The binder covers a patch of β-strands and adjoining loops on its target, an Agenet domain-containing protein. Valine, leucine and threonine side chains lie exposed on the strands, with charged and polar groups around them. The binder is an 89-residue minibinder that meets this surface with its own strands and loops.

Target sequence: MEMEEYNERALVEVANDEDGPNRAWYAAIIVTPVGNKRYLIQYTTMRTDDNSGFFGKVMDTLHIRPRPPDIEVPDQFVMLDQVDAFYKGGWWKGVIIKVLSDDSKYHVYLATHEEMEFKHSELRLHQDWIDGKWTKPSPGMVGLGGSDSRSYLPLFDILLLAGD

Starting binder sequence: MTQEEVFNMVSDLLEERLPDYAHILDKENSVISVSPIEYPNSPLVVLVYNEEEDYLRVFDANGNKIGEFKNVTEEDIYEGIEVAVKELQ

In silico complex, binder last:
């Protein structure tokens, strides 16, 4: 029985159920534990409208994960790399479906089933947080949803979706 | 102390010392947030009381800890309110 424990000021990512099953992860800082596997967190990439108030909430550990490890980012991503794309203040899971040779830009098929263009600086390699450990994604499957296994697509099916 | 005792004292003192501010008691999450009446969704001070550890903490709008008290006494609650009052002046 592993218990997730976060120190005050720890860098974490948090997820909102309001984003649906293909939820994004938002950068945050642990403010303090509040008991019962819950923490007061403060968002780091979003602010109150007046830019002066505390912007955060209490979240349980099911909606908190550590910041992903800093792994070496390749100079260029390749077709079918599993990535997170930074969009609307959060990191959204997706897969590279086209590499544009100029300006180091990419088309990414997001777990929201949208295709969008991103710069290299707006992408990171995807990592899975499973059972208290960071793991690399399975190369034969592309996860386009939350932790539900029914949201995963085989690599071949992703290629069909990317083509006309 | 118990959460009920701490929250009741904090609420009473906030009403007495900070009449221009509203506060929300979130008993389930052990959080008290203090906001200007005009901007109730913009807390400027947040207090957290962990009953199991008997630990009262006070945070500013940026999440910085500005007060902390272990083995909480009534005097510690008065001091925590003074910290909040000074922050909001």

All structures and effects described here are computed predictions, plausible but not verified by measurement. Each candidate changes the current lead, meaning the best binder so far, and is compared with it.

## Candidate 1: positions 39 and 42

If Y39F+S42T is tested, it is expected to come out behind the current lead, here the starting design. In a binder loop, Tyr39 grazes the target's Asp50, and Ser42 hydrogen-bonds to it. Phenylalanine removes a hydroxyl, while threonine adds a methyl group beside one. The variant cannot be placed reliably on the target, and neither change can be blamed alone.

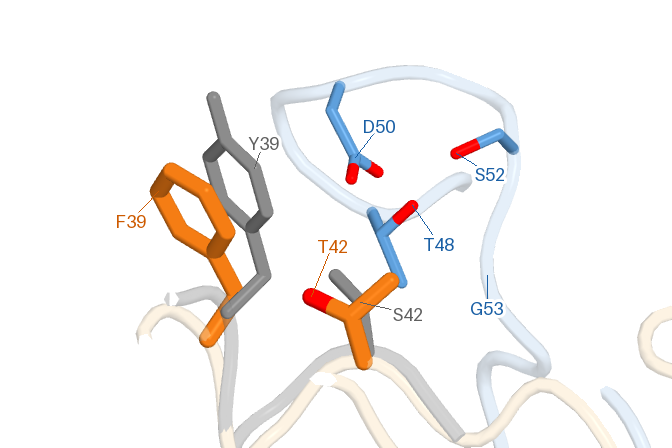
Y39F+S42T laid onto the earlier pose near target Thr48, Asp50 and Ser52, with old side chains gray, new ones orange and target residues blue. In every panel, a dashed line is a polar contact in that particular model; only those that persist from model to model count as bonds in the text.

## Candidate 2: position 57

The binder bearing R57E is predicted to stick to the target less well than the current lead. Arg57, on the binder's fourth strand, forms a salt bridge with target Glu8 and hydrogen-bonds to Thr32 and the Pro33 backbone. Glutamate yields no dependable bound structure, plausibly because it is shorter and brings a negative charge toward Glu8.

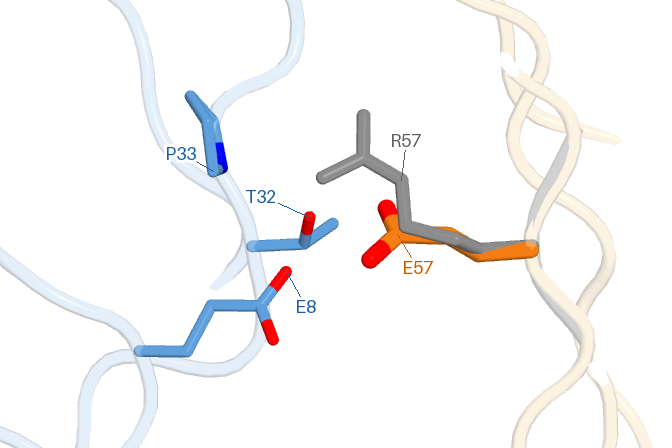
R57E laid onto the earlier pose, beside target Glu8, Thr32 and Pro33.

## Candidate 3: position 57

According to the prediction, the R57I variant binds worse than the current lead, and its placement is uncertain. Isoleucine is uncharged, so repulsion cannot explain both results at this position. The likelier common cause is the loss of arginine's reach, positive charge and hydrogen bonds. Arg57 stays.

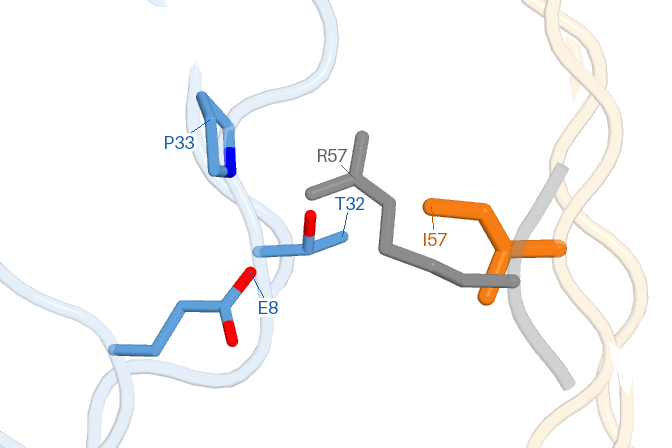
R57I with target Glu8, Thr32 and Pro33.

## Candidate 4: position 63

Our calculations indicate that G63Y strongly favors complex formation. Gly63, in a binder loop, offers only a backbone hydrogen bond to target Arg9. Tyrosine lies against target Val31, Leu40, Gln42 and Gly56, where its broad ring can cover exposed nonpolar surface.

Elsewhere, binder Pro43 and Val46 lose contact with target Phe54, and binder Tyr55 replaces Arg57 in bonding to the target's Pro33 backbone. The new packing appears to outweigh the losses, and this candidate becomes the current lead.

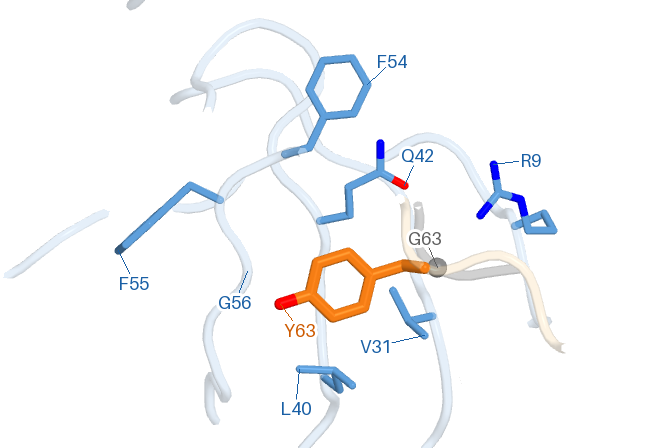
G63Y among target Arg9, Val31, Leu40, Gln42 and Gly56.

## Candidate 5: position 76

As a result of D76K, predicted affinity hardly moves. Position 76 sits on the binder's second helix, where neither aspartate nor lysine keeps contact with the target. That probably explains why even a charge reversal is tolerated. The change is not kept.

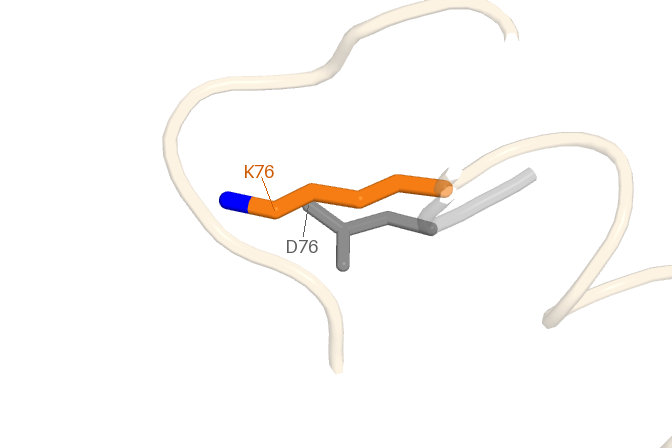
D76K, with no target residue near enough to draw.

## Candidate 6: positions 29 and 42

If N29D+S42I is tested, it is expected to come out level with the current lead. Both changes lie in binder loops. Asp29 turns the hydrogen bond to target Arg38 into a salt bridge and still rests on Val58. Ile42 leans on target Asp50, whereas Ser42 leans on Thr48.

Binder Glu52 and Asn62 gain contacts, while Tyr39 loses its packing. These shifts may cancel, and an exposed salt bridge often adds little because water competes for both charges. Neither change is retained.

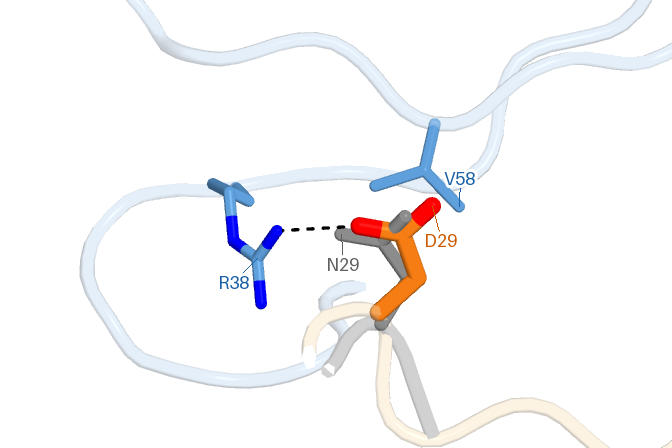
N29D with target Arg38 and Val58.

## Candidate 7: positions 50 and 63

The binder bearing N50L+Y63I is predicted to stick far worse than the current lead. Asn50, on the binder's third strand, only brushes target Pro33, Val34 and Gly35, whereas Tyr63 packs broadly. Trading that flat ring for a branched side chain is the likelier culprit, but the changes come together and give no trustworthy complex to inspect.

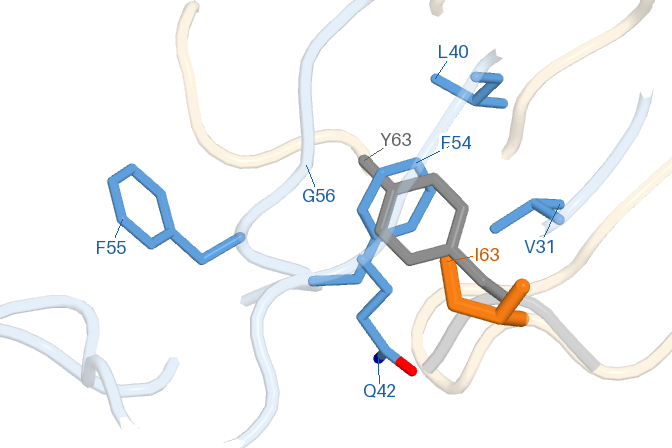
Y63I near target Val31, Leu40, Gln42 and Gly56.

## Candidate 8: positions 48 and 52

The verdict on V48Y+E52R is that it seems to hurt predicted binding badly. Val48, on the binder's third strand, sits against target Thr32, and the binder's loop residue Glu52 skims target Gly35 and Asn36. The variant finds no convincing position on the target. Tyrosine may be too bulky for valine's space, although the charge reversal could contribute.

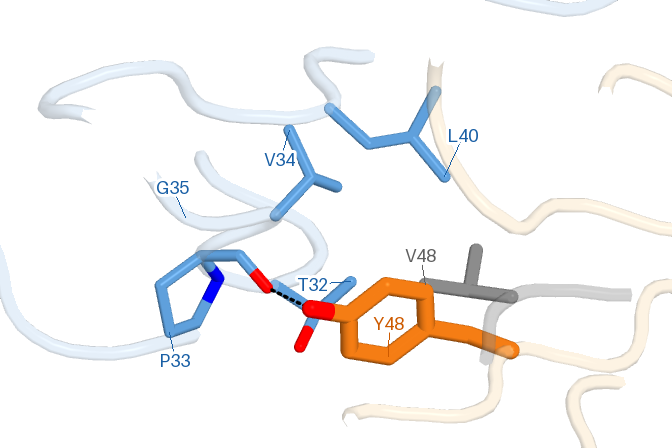
V48Y beside target Thr32, Pro33, Val34 and Leu40.

## Candidate 9: position 64

According to the prediction, the N64L variant binds better than the current lead. The binder's Asn64 has no lasting target contact, and leucine only just reaches target Arg9, so the contacts do not explain the gain. An effect on the loop it shares with Tyr63 is possible. N64L joins G63Y in the current lead.

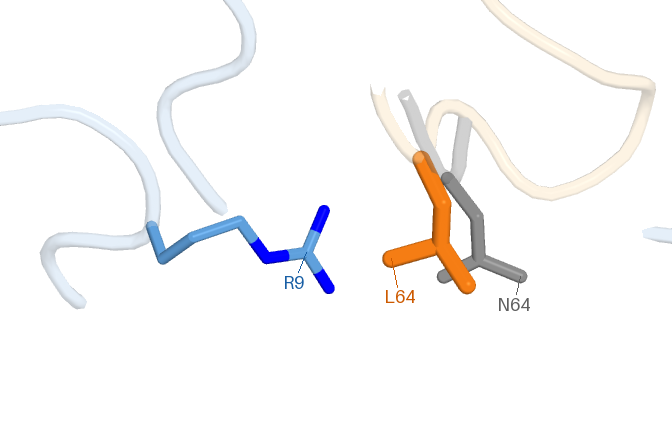
N64L next to target Arg9.

## Candidate 10: position 42

Our calculations indicate that S42N is roughly neutral toward complex formation. Binder Ser42 rests against target Thr48 and hydrogen-bonds to Asp50, while asparagine merely grazes target Asn51. Together with candidate 6, this suggests that the serine's contacts contribute little. The current lead stands.

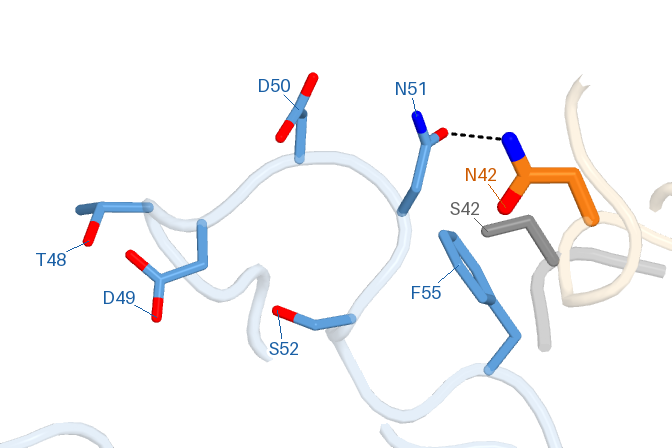
S42N with target Thr48, Asp50, Asn51 and Ser52.

## Candidate 11: positions 50 and 63

As a result of N50V+Y63M, predicted affinity decreases. Val50 sits more firmly against target Val34 than asparagine does. Met63 keeps the backbone bond to target Arg9 and the packing with Val31 and Gln42, but lacks tyrosine's contact with Leu40 and Gly56. Binder Tyr55 also loses its bond to target Pro33. Poorer coverage by the narrow methionine is a reasonable explanation, though the pair does not isolate it.

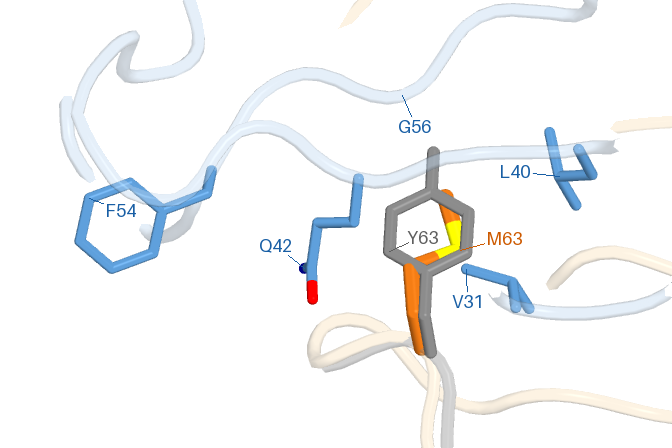
Y63M near target Val31, Leu40, Gln42 and Gly56.

## Candidate 12: position 48

If V48L is tested, it is expected to fall behind the current lead. Binder Val48 touches target Thr32 and Val34, and leucine keeps both while also reaching Leu40. The contacts alone therefore do not explain the loss. Valine's compact, β-branched shape may suit this strand and its limited space better, which would also fit candidate 8.

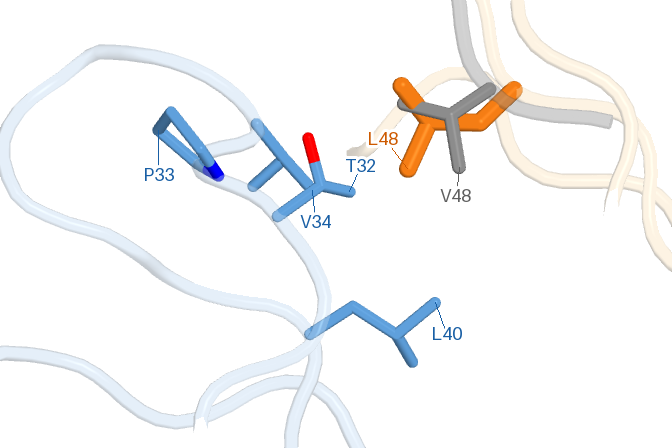
V48L with target Thr32, Pro33, Val34 and Leu40.

## Candidate 13: position 63

The binder bearing Y63V is predicted to stick far worse than the current lead, and no reliable complex emerges. Valine is presumably too short to span target Val31, Leu40, Gln42 and Gly56 as tyrosine does. This single change isolates position 63 and supports the inference from candidates 7 and 11 that hydrophobic character cannot replace the ring's size and shape.

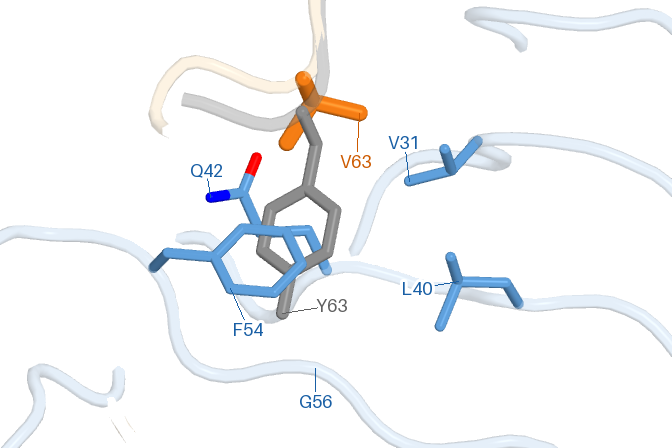
Y63V beside target Val31, Leu40, Gln42 and Gly56.

## Candidate 14: position 62

The verdict on N62Y is that it seems not to matter for predicted binding. The binder's loop residue Asn62 bonds through its backbone to target Gln42. Tyrosine instead lies against target Ser52 and Gly53 and bonds to the Ser52 backbone, while binder Tyr55 gains a hydrogen bond to target Thr32. This looks like an even exchange, and Asn62 stays.

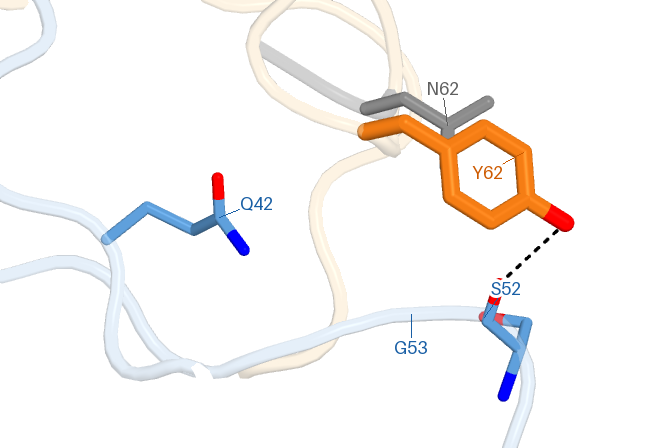
N62Y with target Gln42, Ser52 and Gly53.

## Candidate 15: positions 53 and 55

According to the prediction, the E53M+Y55A variant binds better than the current lead. In a binder loop, Glu53 has no stable target partner, whereas methionine settles against target Pro33. On the fourth strand, Ala55 gives up tyrosine's hydrogen bond to that proline's backbone. Binder Asn50 also gains packing against target Val34.

Covering the nonpolar proline ring may be worth more than the lost bond, but the credit cannot be divided. Both changes enter the current lead.

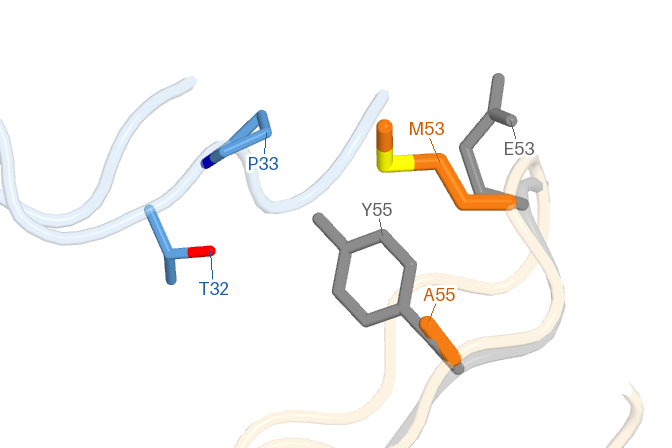
E53M+Y55A near target Thr32 and Pro33.

## Candidate 16: position 52

With E52D, predicted affinity holds. Binder Glu52 lies against target Gly35 and hydrogen-bonds to the Asn36 backbone. The shorter aspartate keeps the charge but scarcely reaches either residue, suggesting that these loop contacts are dispensable. Glu52 is retained.

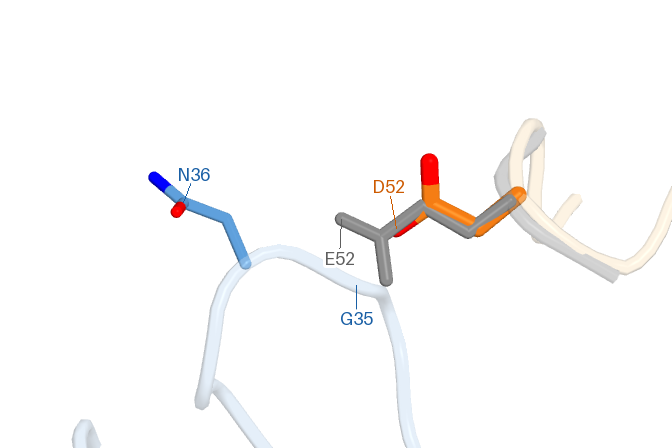
E52D with target Gly35 and Asn36.

## What the target wants

The best design overall is candidate 15, which carries E53M+Y55A+G63Y+N64L and is predicted to bind far better than the start.

Final binder sequence: MTQEEVFNMVSDLLEERLPDYAHILDKENSVISVSPIEYPNSPLVVLVYNEEMDALRVFDANYLKIGEFKNVTEEDIYEGIEVAVKELQ

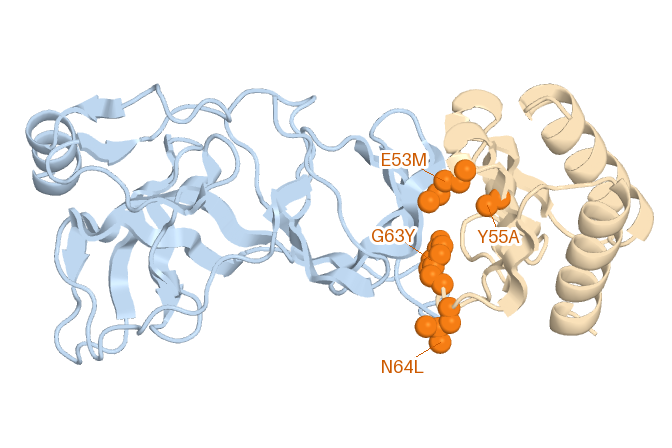
The whole final complex, with the target pale blue, the binder pale orange and the side chains that differ from the start as orange spheres.

Above all, the predictions favor tyrosine at binder position 63, spread over target Val31, Leu40, Gln42 and Gly56. They also favor a compact valine at 48 against target Thr32, and a long, positive arginine at 57 that reaches target Glu8 and Thr32. Leucine at 64 helps for unclear reasons, and methionine at 53 with alanine at 55 helps as a pair.

In the final model, binder Phe59 covers target Val31 and Thr32, while binder Glu28 and Lys65 form salt bridges with target Arg38 and Glu8, respectively. No candidate tests their importance. Binder positions 42, 52, 62 and 76 each tolerate a single change without gain.

The predictions argue against glycine or an aliphatic side chain at 63, extra bulk at 48, and an acidic or nonpolar replacement at 57.